Nanobody variants against the leucine-responsive regulatory protein

The target is the leucine-responsive regulatory protein from Pseudomonadota: MIKGSVSLVDASKVGRPITIMVQVTIENERLDLLEEDKQRFVTCPQVQQVYYVTGDFDFLLVINVRDMAEYEALTRELFFASGNIKSFRTIVSMQNAKQEMTVIIE

The starting nanobody, numbered sequentially rather than by an antibody scheme: EVQLVESGGGLVQPGGSLRLSCAASGFTFKVVMSSWVRQAPGKGLEWVATINEYTGYKDYVDSVKGRFTISRDNAKKSLYLQMNSLRAEDTAVYYCAKLALLGGGWIQIYRGQGTLVTVSS

Computed backbone of the complex, before any changes:
Amino acid sequence: MIKGSVSLVDASKVGRPITIMVQVTIENERLDLLEEDKQRFVTCPQVQQVYYVTGDFDFLLVINVRDMAEYEALTRELFFASGNIKSFRTIVSMQNAKQEMTVIIE
Amino acid sequence: EVQLVESGGGLVQPGGSLRLSCAASGFTFKVVMSSWVRQAPGKGLEWVATINEYTGYKDYVDSVKGRFTISRDNAKKSLYLQMNSLRAEDTAVYYCAKLALLGGGWIQIYRGQGTLVTVSS
Repeated sequence: MIKGSVSLVDASKVGRPITIMVQVTIENERLDLLEEDKQRFVTCPQVQQVYYVTGDFDFLLVINVRDMAEYEALTRELFFASGNIKSFRTIVSMQNAKQEMTVIIE
Repeated sequence: EVQLVESGGGLVQPGGSLRLSCAASGFTFKVVMSSWVRQAPGKGLEWVATINEYTGYKDYVDSVKGRFTISRDNAKKSLYLQMNSLRAEDTAVYYCAKLALLGGGWIQIYRGQGTLVTVSS
């Protein structure tokens, strides 16, 4: 089943060429605080993907921005202004070797 | 142990001024940014002002530009927020926040306990 209709857009060709992965650790996994963090990430237009993950951190974000100044401003909204974010790690993509937004339909 | 302690909050009339202070201690990692954030009653946290510790660049949310000034005194390990022309919508608990650069590319966020600012006639 196709989950709605999507347009595949290469972010570098529409002026947001920098892809950033962010690993995020939260202070408290209480469901209300977790949901607040998740909603803040999901509603941010520059954040393309949000995953609540297993392992040594709690969320993985995929973000596309015009430049690093835009990213710095986003960290204020996403991480600084939260009472529940403990730490984050910024990983800047040097090359997007493959970036698929569709899945194979059976 | 890292500690951030805010002070200087209180009750003030509209149009008044307050100066908030944040005393920092216990940092063993380099602080790269210092910020003020606030939480109005019943609302989420809002970023207010930042100073980039490397460049000295200061930035503010639009609603406080021209009224608030962030500053620091590195000898006293203190961060300040001078708040002028206060309005009722500035009523909030104000928190000091600092970002420290850890190993492996991780940035740790530290927050204080907050100081209450009430703007009311």

All structures and effects on binding described here are computed predictions, not measurements.

Trial 1 swaps leucine 99 to valine in the binder's CDR3, where Leu99 rests against the target's Phe80 and Phe88. The variant is expected to be a weaker binder than its parent, the starting design. It has no reliable placement on the target, so new contacts cannot be read. Valine is shorter and branches right beside the backbone, a shape that may sit poorly next to these rings.

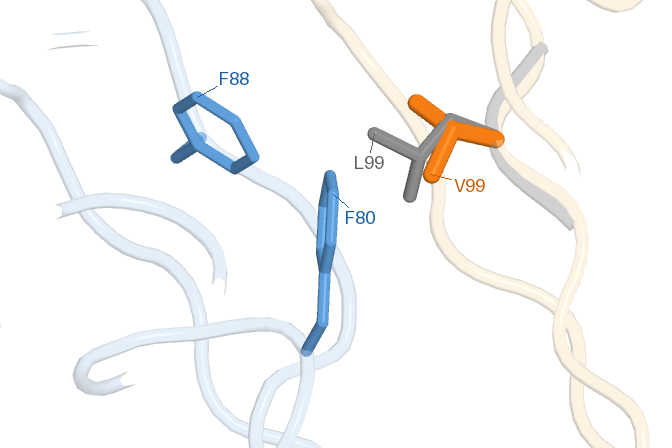
Leucine 99 to valine, with the old side chain in gray, the new one in orange and the target's Phe80 and Phe88 in blue. Throughout, dashed lines are the polar contacts of just the one model drawn; a bond that most other predictions lack is treated as absent in the text.

Trial 2 makes two CDR3 swaps, isoleucine 107 to phenylalanine and isoleucine 109 to phenylalanine. Ile107 lies against the target's Phe88 and shares a backbone hydrogen bond with it. Ile109 makes a similar bond to the target's Lys86 and touches Phe79, Ile85 and Phe88. Predicted binding is about the same, and the parent is kept. Both phenylalanines preserve the old contacts, and Phe109 also reaches the target's Phe80. This hydrophobic patch seems to have room for aromatic rings without rewarding the extra bulk.

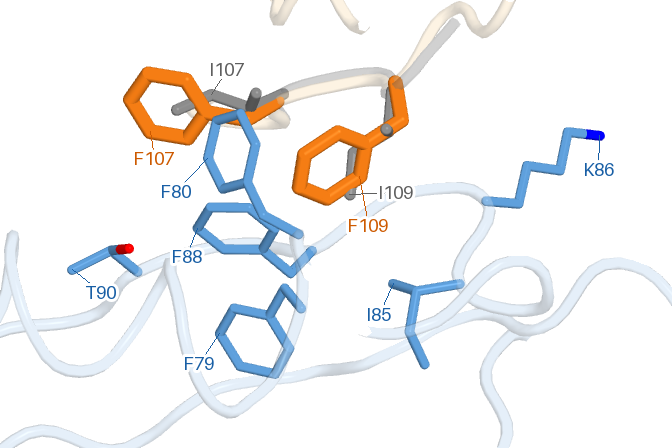
Isoleucines 107 and 109 to phenylalanine, with the target's Phe79, Phe80, Ile85, Lys86 and Phe88.

Trial 3 changes the binder's leucine 99 to isoleucine, at the position touching the target's Phe80 and Phe88. A weaker binder than the parent is expected, and the modelled complex is too uncertain to interpret. Isoleucine matches leucine in size but, like valine, branches at the beta carbon, which suggests that the trouble is branching near the backbone.

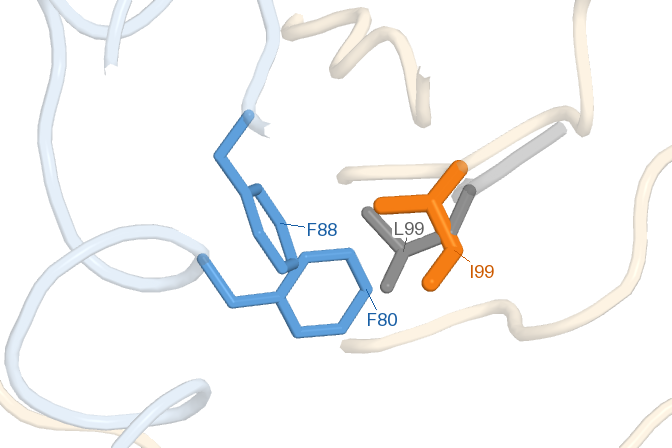
Leucine 99 to isoleucine, beside the target's Phe80 and Phe88.

Trial 4 swaps tryptophan 106 to tyrosine in CDR3. Trp106 spreads across the target's Gln23, Phe57, Ser87, Phe88 and Arg89, a surface made mostly of strands. This variant is expected to be a weaker binder than the parent. No dependable arrangement emerges, but a plausible reason is that tyrosine's single ring covers less of that surface than the fused rings of tryptophan.

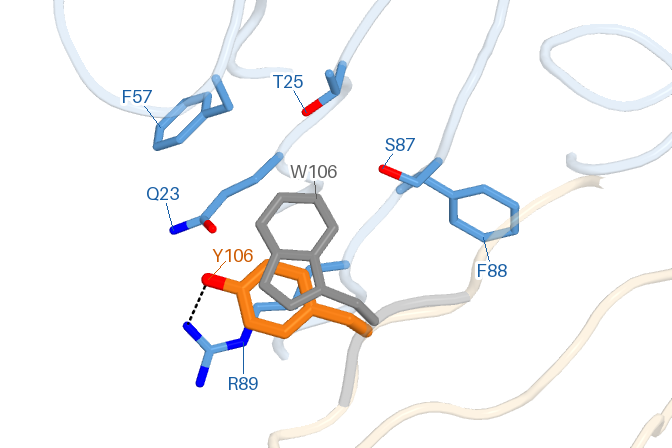
Tryptophan 106 to tyrosine, with the target's Gln23, Phe57, Ser87, Phe88 and Arg89.

Trial 5 combines tryptophan 106 to leucine with glutamine 108 to aspartate. In the parent, Trp106 covers the target patch around Phe57 and Arg89, while Gln108 leans on the target's Lys86. The pair is expected to give a weaker binder, and its position on the target is unresolved. Losing the broad ring or adding a charge at the interface could each be responsible, and this trial cannot separate them.

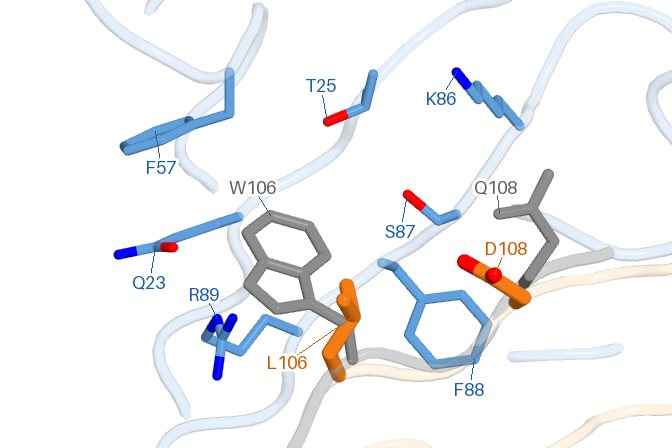
Tryptophan 106 to leucine and glutamine 108 to aspartate, with the target's Gln23, Phe57, Lys86 and Arg89.

Trial 6 takes the binder's tryptophan 106 to proline, replacing the ring that lies over the target's Ser87, Phe88 and Arg89. The result is expected to be a weaker binder than the parent, with no trustworthy docked structure. Proline offers little surface and restricts the backbone, which might also disturb the hydrogen bond made by neighbouring Ile107.

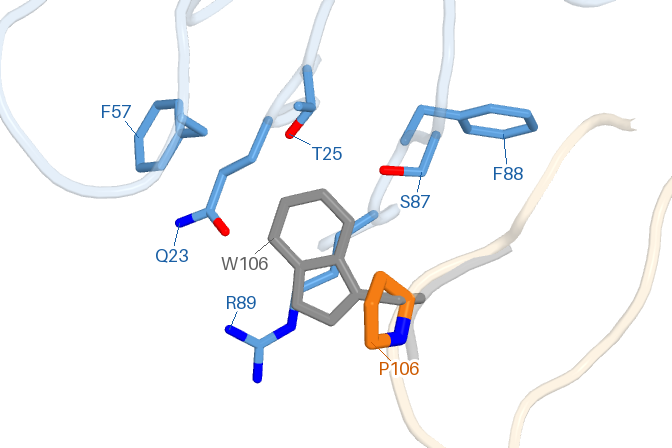
Tryptophan 106 to proline, laid onto the parent's pose, with the target's Gln23, Phe57, Ser87, Phe88 and Arg89.

Trial 7 swaps the binder's isoleucine 109 to alanine. Ile109 sits among the target's Phe79, Ile85 and Phe88, where a helix and a strand meet. The alanine variant is expected to be a weaker binder than the parent. Its contacts cannot be assigned with confidence, though a lone methyl group probably leaves this hydrophobic hollow underfilled.

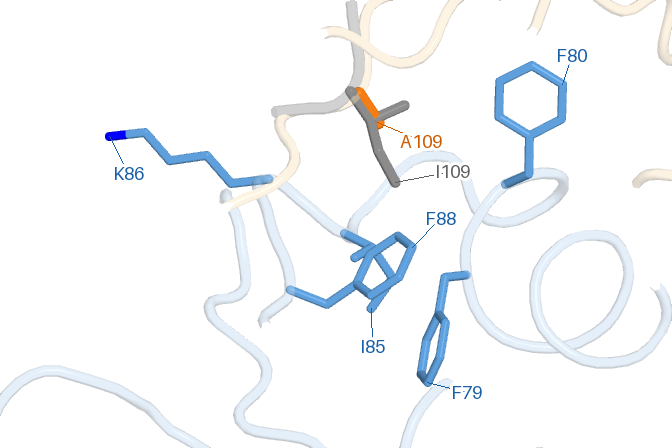
Isoleucine 109 to alanine, among the target's Phe79, Phe80, Ile85 and Phe88.

Trial 8 changes isoleucine 109 to methionine, facing the same target residues, Phe79, Ile85 and Phe88. Here too a weaker binder than the parent is expected, and the prediction settles on no clear complex. Since phenylalanine is tolerated in trial 2, size is an unlikely explanation. The site may prefer a firm hydrophobic shape to a flexible chain.

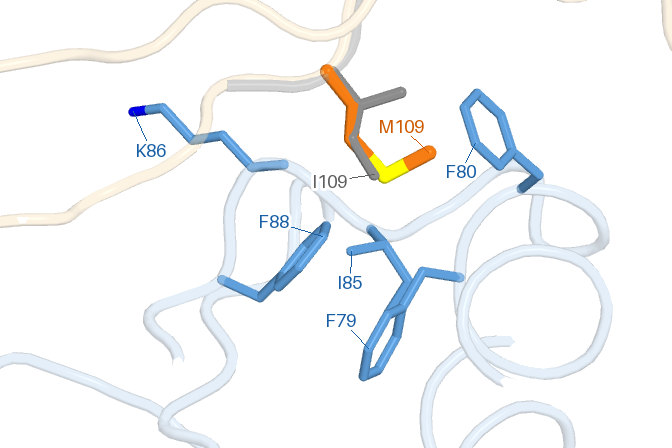
Isoleucine 109 to methionine, among the target's Phe79, Phe80, Ile85 and Phe88.

Trial 9 swaps glutamine 108 to arginine in CDR3, where Gln108 lies along the target's Lys86. The variant is expected to be a stronger binder and becomes the parent. Arg108 keeps the contact with Lys86 and forms a salt bridge with the target's Glu27, while the binder's Trp106 now also touches the target's Thr25. The new charge pair and the extra packing may outweigh the cost of placing a positive side chain close to Lys86.

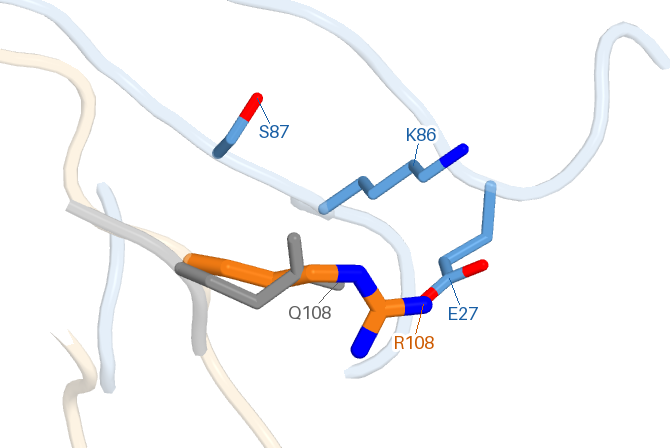
Glutamine 108 to arginine, with the target's Glu27, Lys86 and Ser87.

Trial 10 changes tryptophan 106 to aspartate in the Arg108 parent, whose Trp106 touches the target's Gln23, Thr25, Phe57, Ser87, Phe88 and Arg89. A much weaker binder is expected, and no credible binding mode is found. Aspartate could in principle pair with Arg89, but a small charged group apparently cannot stand in for a wide, flat ring.

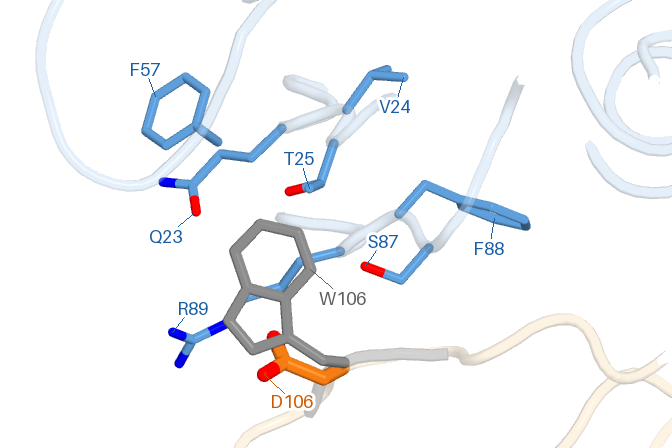
Tryptophan 106 to aspartate, with the target's Gln23, Thr25, Phe57 and Arg89.

Trial 11 swaps the binder's tryptophan 106 to glutamine, over the same target strands and nearby Phe57. This is expected to be a much weaker binder than the parent, and its placement is uncertain. Glutamine is neutral and can form hydrogen bonds, so the result suggests that the missing ring matters more than the charge of its replacement.

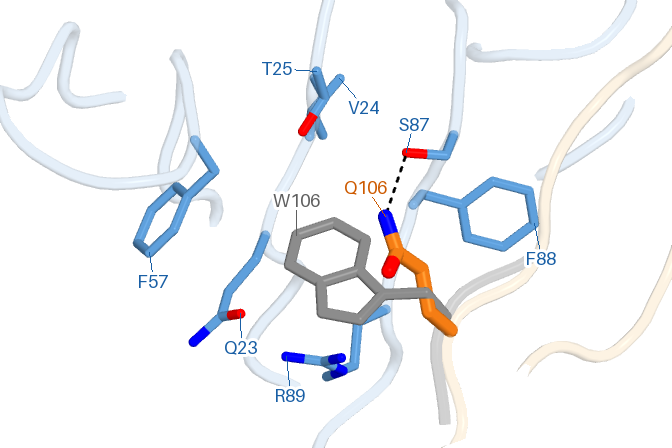
Tryptophan 106 to glutamine, with the target's Gln23, Thr25, Phe57 and Arg89.

Trial 12 changes glycine 105 to aspartate in CDR3. Gly105 only grazes the target's Phe88 and Arg89. The variant is expected to bind about as well as the parent, and the swap is not carried forward. Asp105 brushes those residues and the target's Thr90 without forming a salt bridge to Arg89, so this side chain probably contributes little to the interface.

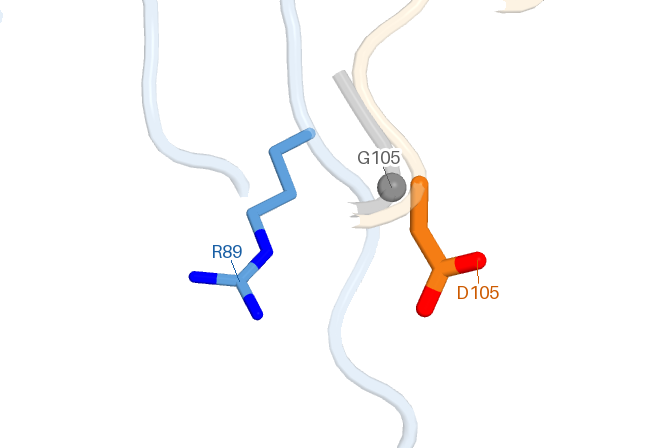
Glycine 105 to aspartate, near the target's Arg89.

Trial 13 makes the swap of tryptophan 106 to tyrosine with Arg108 present, where the tryptophan's footprint on the target includes Thr25. Against this parent, the variant is expected to be a much weaker binder. It yields no reliable structure to inspect, but Arg108 evidently does not make up for the smaller ring.

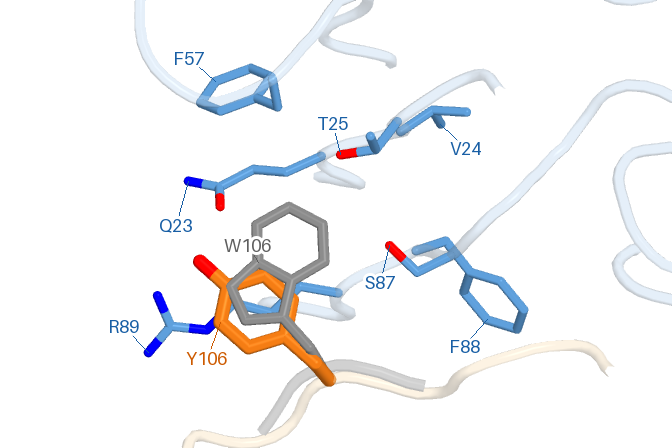
Tryptophan 106 to tyrosine, with the target's Gln23, Thr25, Phe57, Ser87 and Arg89.

Trial 14 pairs methionine 33 to glutamate in CDR1 with tyrosine 57 to aspartate in CDR2. Met33 touches the target's Glu72, while the binder's Tyr57 has no consistent partner on the target. Together the swaps are expected to make a stronger binder, and both join Arg108 in the new parent. Neither new residue holds a lasting contact. Elsewhere, the binder's Trp47 and Ile109 come against the target's Phe80, and Ile109 leaves Phe79. Added negative charge might suit the neighbourhood of the target's Arg76, but the contacts do not clearly explain the gain, and neither swap can be credited alone.

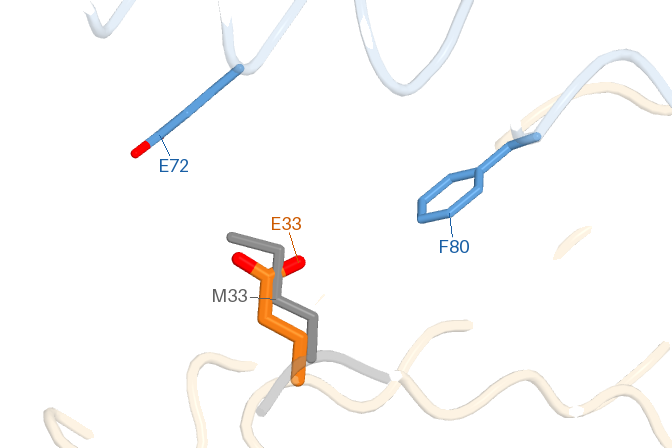
Methionine 33 to glutamate, with the target's Glu72 and Phe80.

Trial 15 applies tryptophan 106 to aspartate to this parent, in which Trp106 still spans the target's Gln23, Thr25, Phe57 and Ser87 through Arg89. It is expected to be a much weaker binder. Asp106 touches only Arg89, without a salt bridge, and the binder's Ile109 regains the target's Phe79. The loss of most of the packing at position 106 is the likely cause.

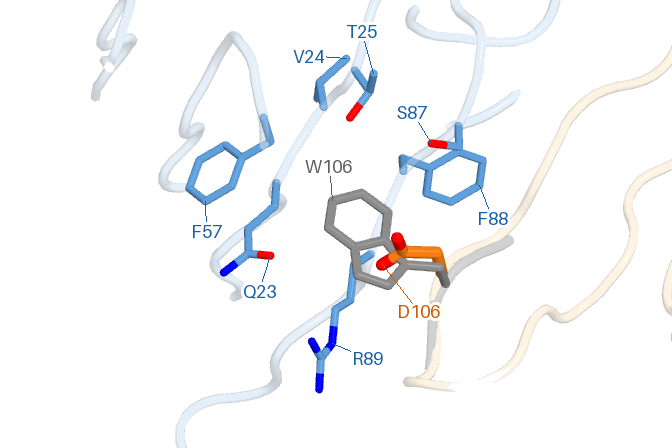
Tryptophan 106 to aspartate, with the target's Gln23, Thr25, Phe57, Phe88 and Arg89.

Trial 16 swaps both tryptophan 106 to tyrosine and isoleucine 107 to tyrosine. Trp106 covers the target's strand surface, and Ile107 meets the target's Phe88 through packing and a backbone hydrogen bond. The expectation is a much weaker binder than the parent. Tyr107 retains the isoleucine's contacts, but Tyr106 reaches only the target's Ser87 and Arg89.

The rest of the interface shifts as well. The binder's Glu33 forms a salt bridge with the target's Arg76, which binder Thr50 also touches. Binder Ser35 replaces Trp47 against the target's Phe80, and Arg108 loses its bridge to Glu27. Given trials 4 and 13, Tyr106 is the likelier cause, although a cost from Tyr107 cannot be excluded.

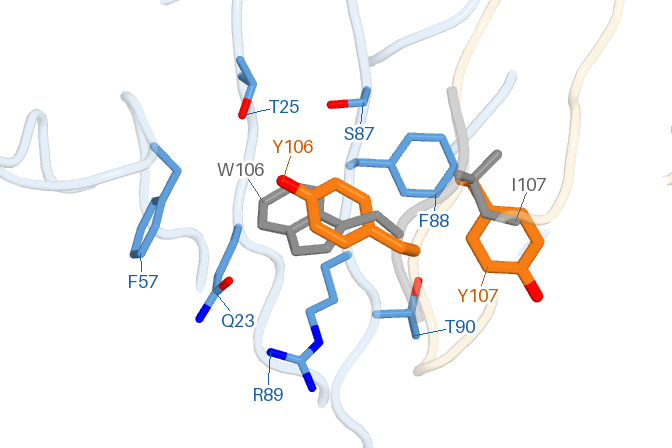
Tryptophan 106 and isoleucine 107 to tyrosine, with the target's Gln23, Phe57, Ser87, Phe88 and Arg89.

Trial 17 combines glycine 104 to glutamate with tryptophan 106 to tyrosine. The binder's Gly104 makes a backbone hydrogen bond to the target's Arg89, part of the patch under Trp106. This variant is expected to be a much weaker binder than the parent. Glu104 keeps the backbone bond, while Tyr106 hydrogen bonds to the target's Gln23 and lies against Arg89 alone. The binder's Ser35 and Ala97 meet the target's Phe80 as Trp47 leaves it, and Ile109 recovers Phe79. The new hydrogen bond seems a poor trade for the tryptophan's coverage, though the effect of Glu104 is not isolated.

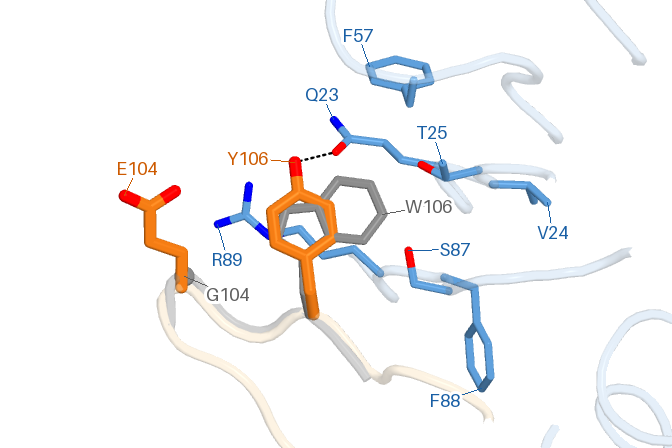
Glycine 104 to glutamate and tryptophan 106 to tyrosine, with the target's Gln23, Thr25, Phe57 and Arg89.

Trial 18 swaps the binder's leucine 99 to alanine. In the current parent, Leu99 rests only on the target's Phe80. The variant is expected to be a stronger binder and takes over as the parent. Ala99 still touches Phe80, the binder's Asp59 gains packing against the target's Arg76, and Ile109 returns to the target's Phe79. Meanwhile, binder Trp47 parts from Phe80 and Arg108 loses its salt bridge with Glu27, so that bridge appears dispensable here.

A small side chain may let the surrounding residues settle against the target's helix, where beta-branched valine and isoleucine would crowd the base of the loop. Those two swaps belong to a different parent, however, so the comparison is indirect.

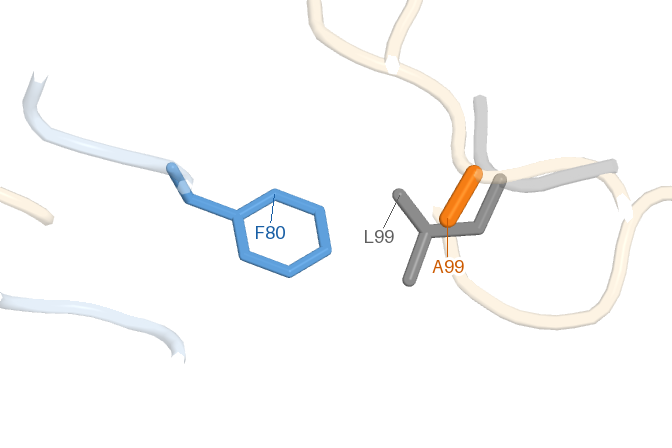
Leucine 99 to alanine, beside the target's Phe80.

Trial 19 changes tryptophan 106 to methionine in the Ala99 parent, where Trp106 contacts the target's Gln23, Thr25, Ser87, Phe88 and Arg89. A weaker binder is expected, and the parent stays. Met106 keeps only Ser87 and Arg89, which suggests that a narrow hydrophobic chain cannot span the strands as tryptophan does.

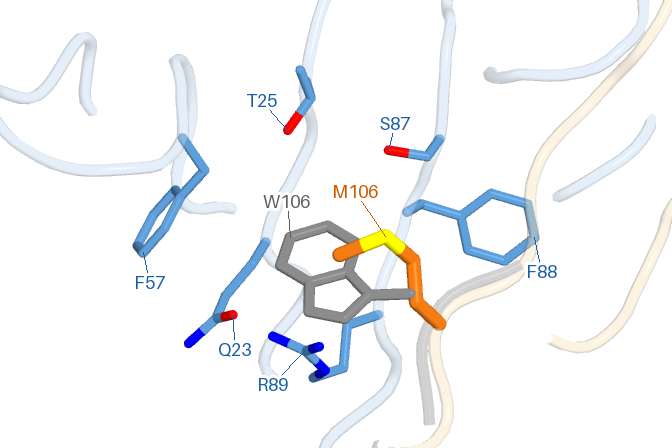
Tryptophan 106 to methionine, with the target's Gln23, Thr25, Ser87, Phe88 and Arg89.

The best-ranked design in the series is the one from trial 18, which is expected to be a much stronger binder than the starting nanobody and has a confidently predicted interface. It carries methionine 33 to glutamate, tyrosine 57 to aspartate, leucine 99 to alanine and glutamine 108 to arginine.

Its sequence is: EVQLVESGGGLVQPGGSLRLSCAASGFTFKVVESSWVRQAPGKGLEWVATINEYTGDKDYVDSVKGRFTISRDNAKKSLYLQMNSLRAEDTAVYYCAKAALLGGGWIRIYRGQGTLVTVSS

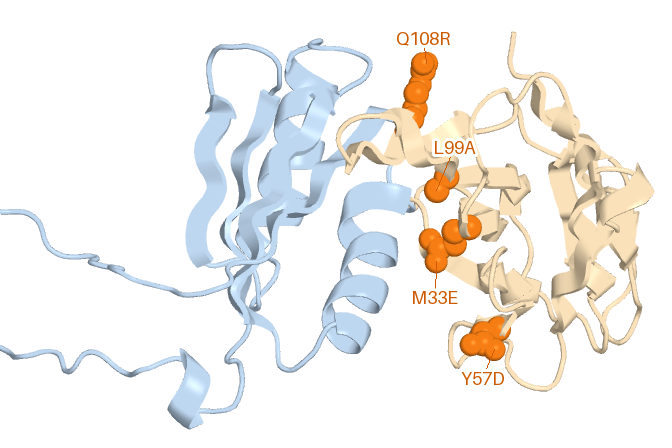
The whole final complex, with the target in pale blue, the binder in pale orange and the side chains that differ from the start as orange spheres.

Against this target, the predictions favor a CDR3 that runs alongside the target's strand, with backbone hydrogen bonds from binder positions 104, 107 and 109 to Arg89, Phe88 and Lys86, respectively. Residues not varied here hold the adjoining helix and loop. The binder's Trp47 and Asp59 meet the target's Arg76, the latter through a salt bridge. Binder Leu45 lies on the target's Ala81 and Ser82, and binder Arg111 hydrogen bonds to the target backbone at Phe79, Ser82 and Ile85.

Among the binder's side chains, the clearest predicted preference is for tryptophan at 106, whose broad ring lies across the target's strands. Positions 107 and 109 suit substantial hydrophobic residues, with a pair of isoleucines and a pair of phenylalanines doing about equally well. The predictions also favor a small alanine at 99 beside the target's Phe80, arginine over glutamine at 108, and acidic residues at 33 and 57, which are supported only as a pair. They argue against beta-branched residues at 99, alanine or methionine at 109, and every replacement tried for Trp106, whether aromatic, aliphatic, polar or charged.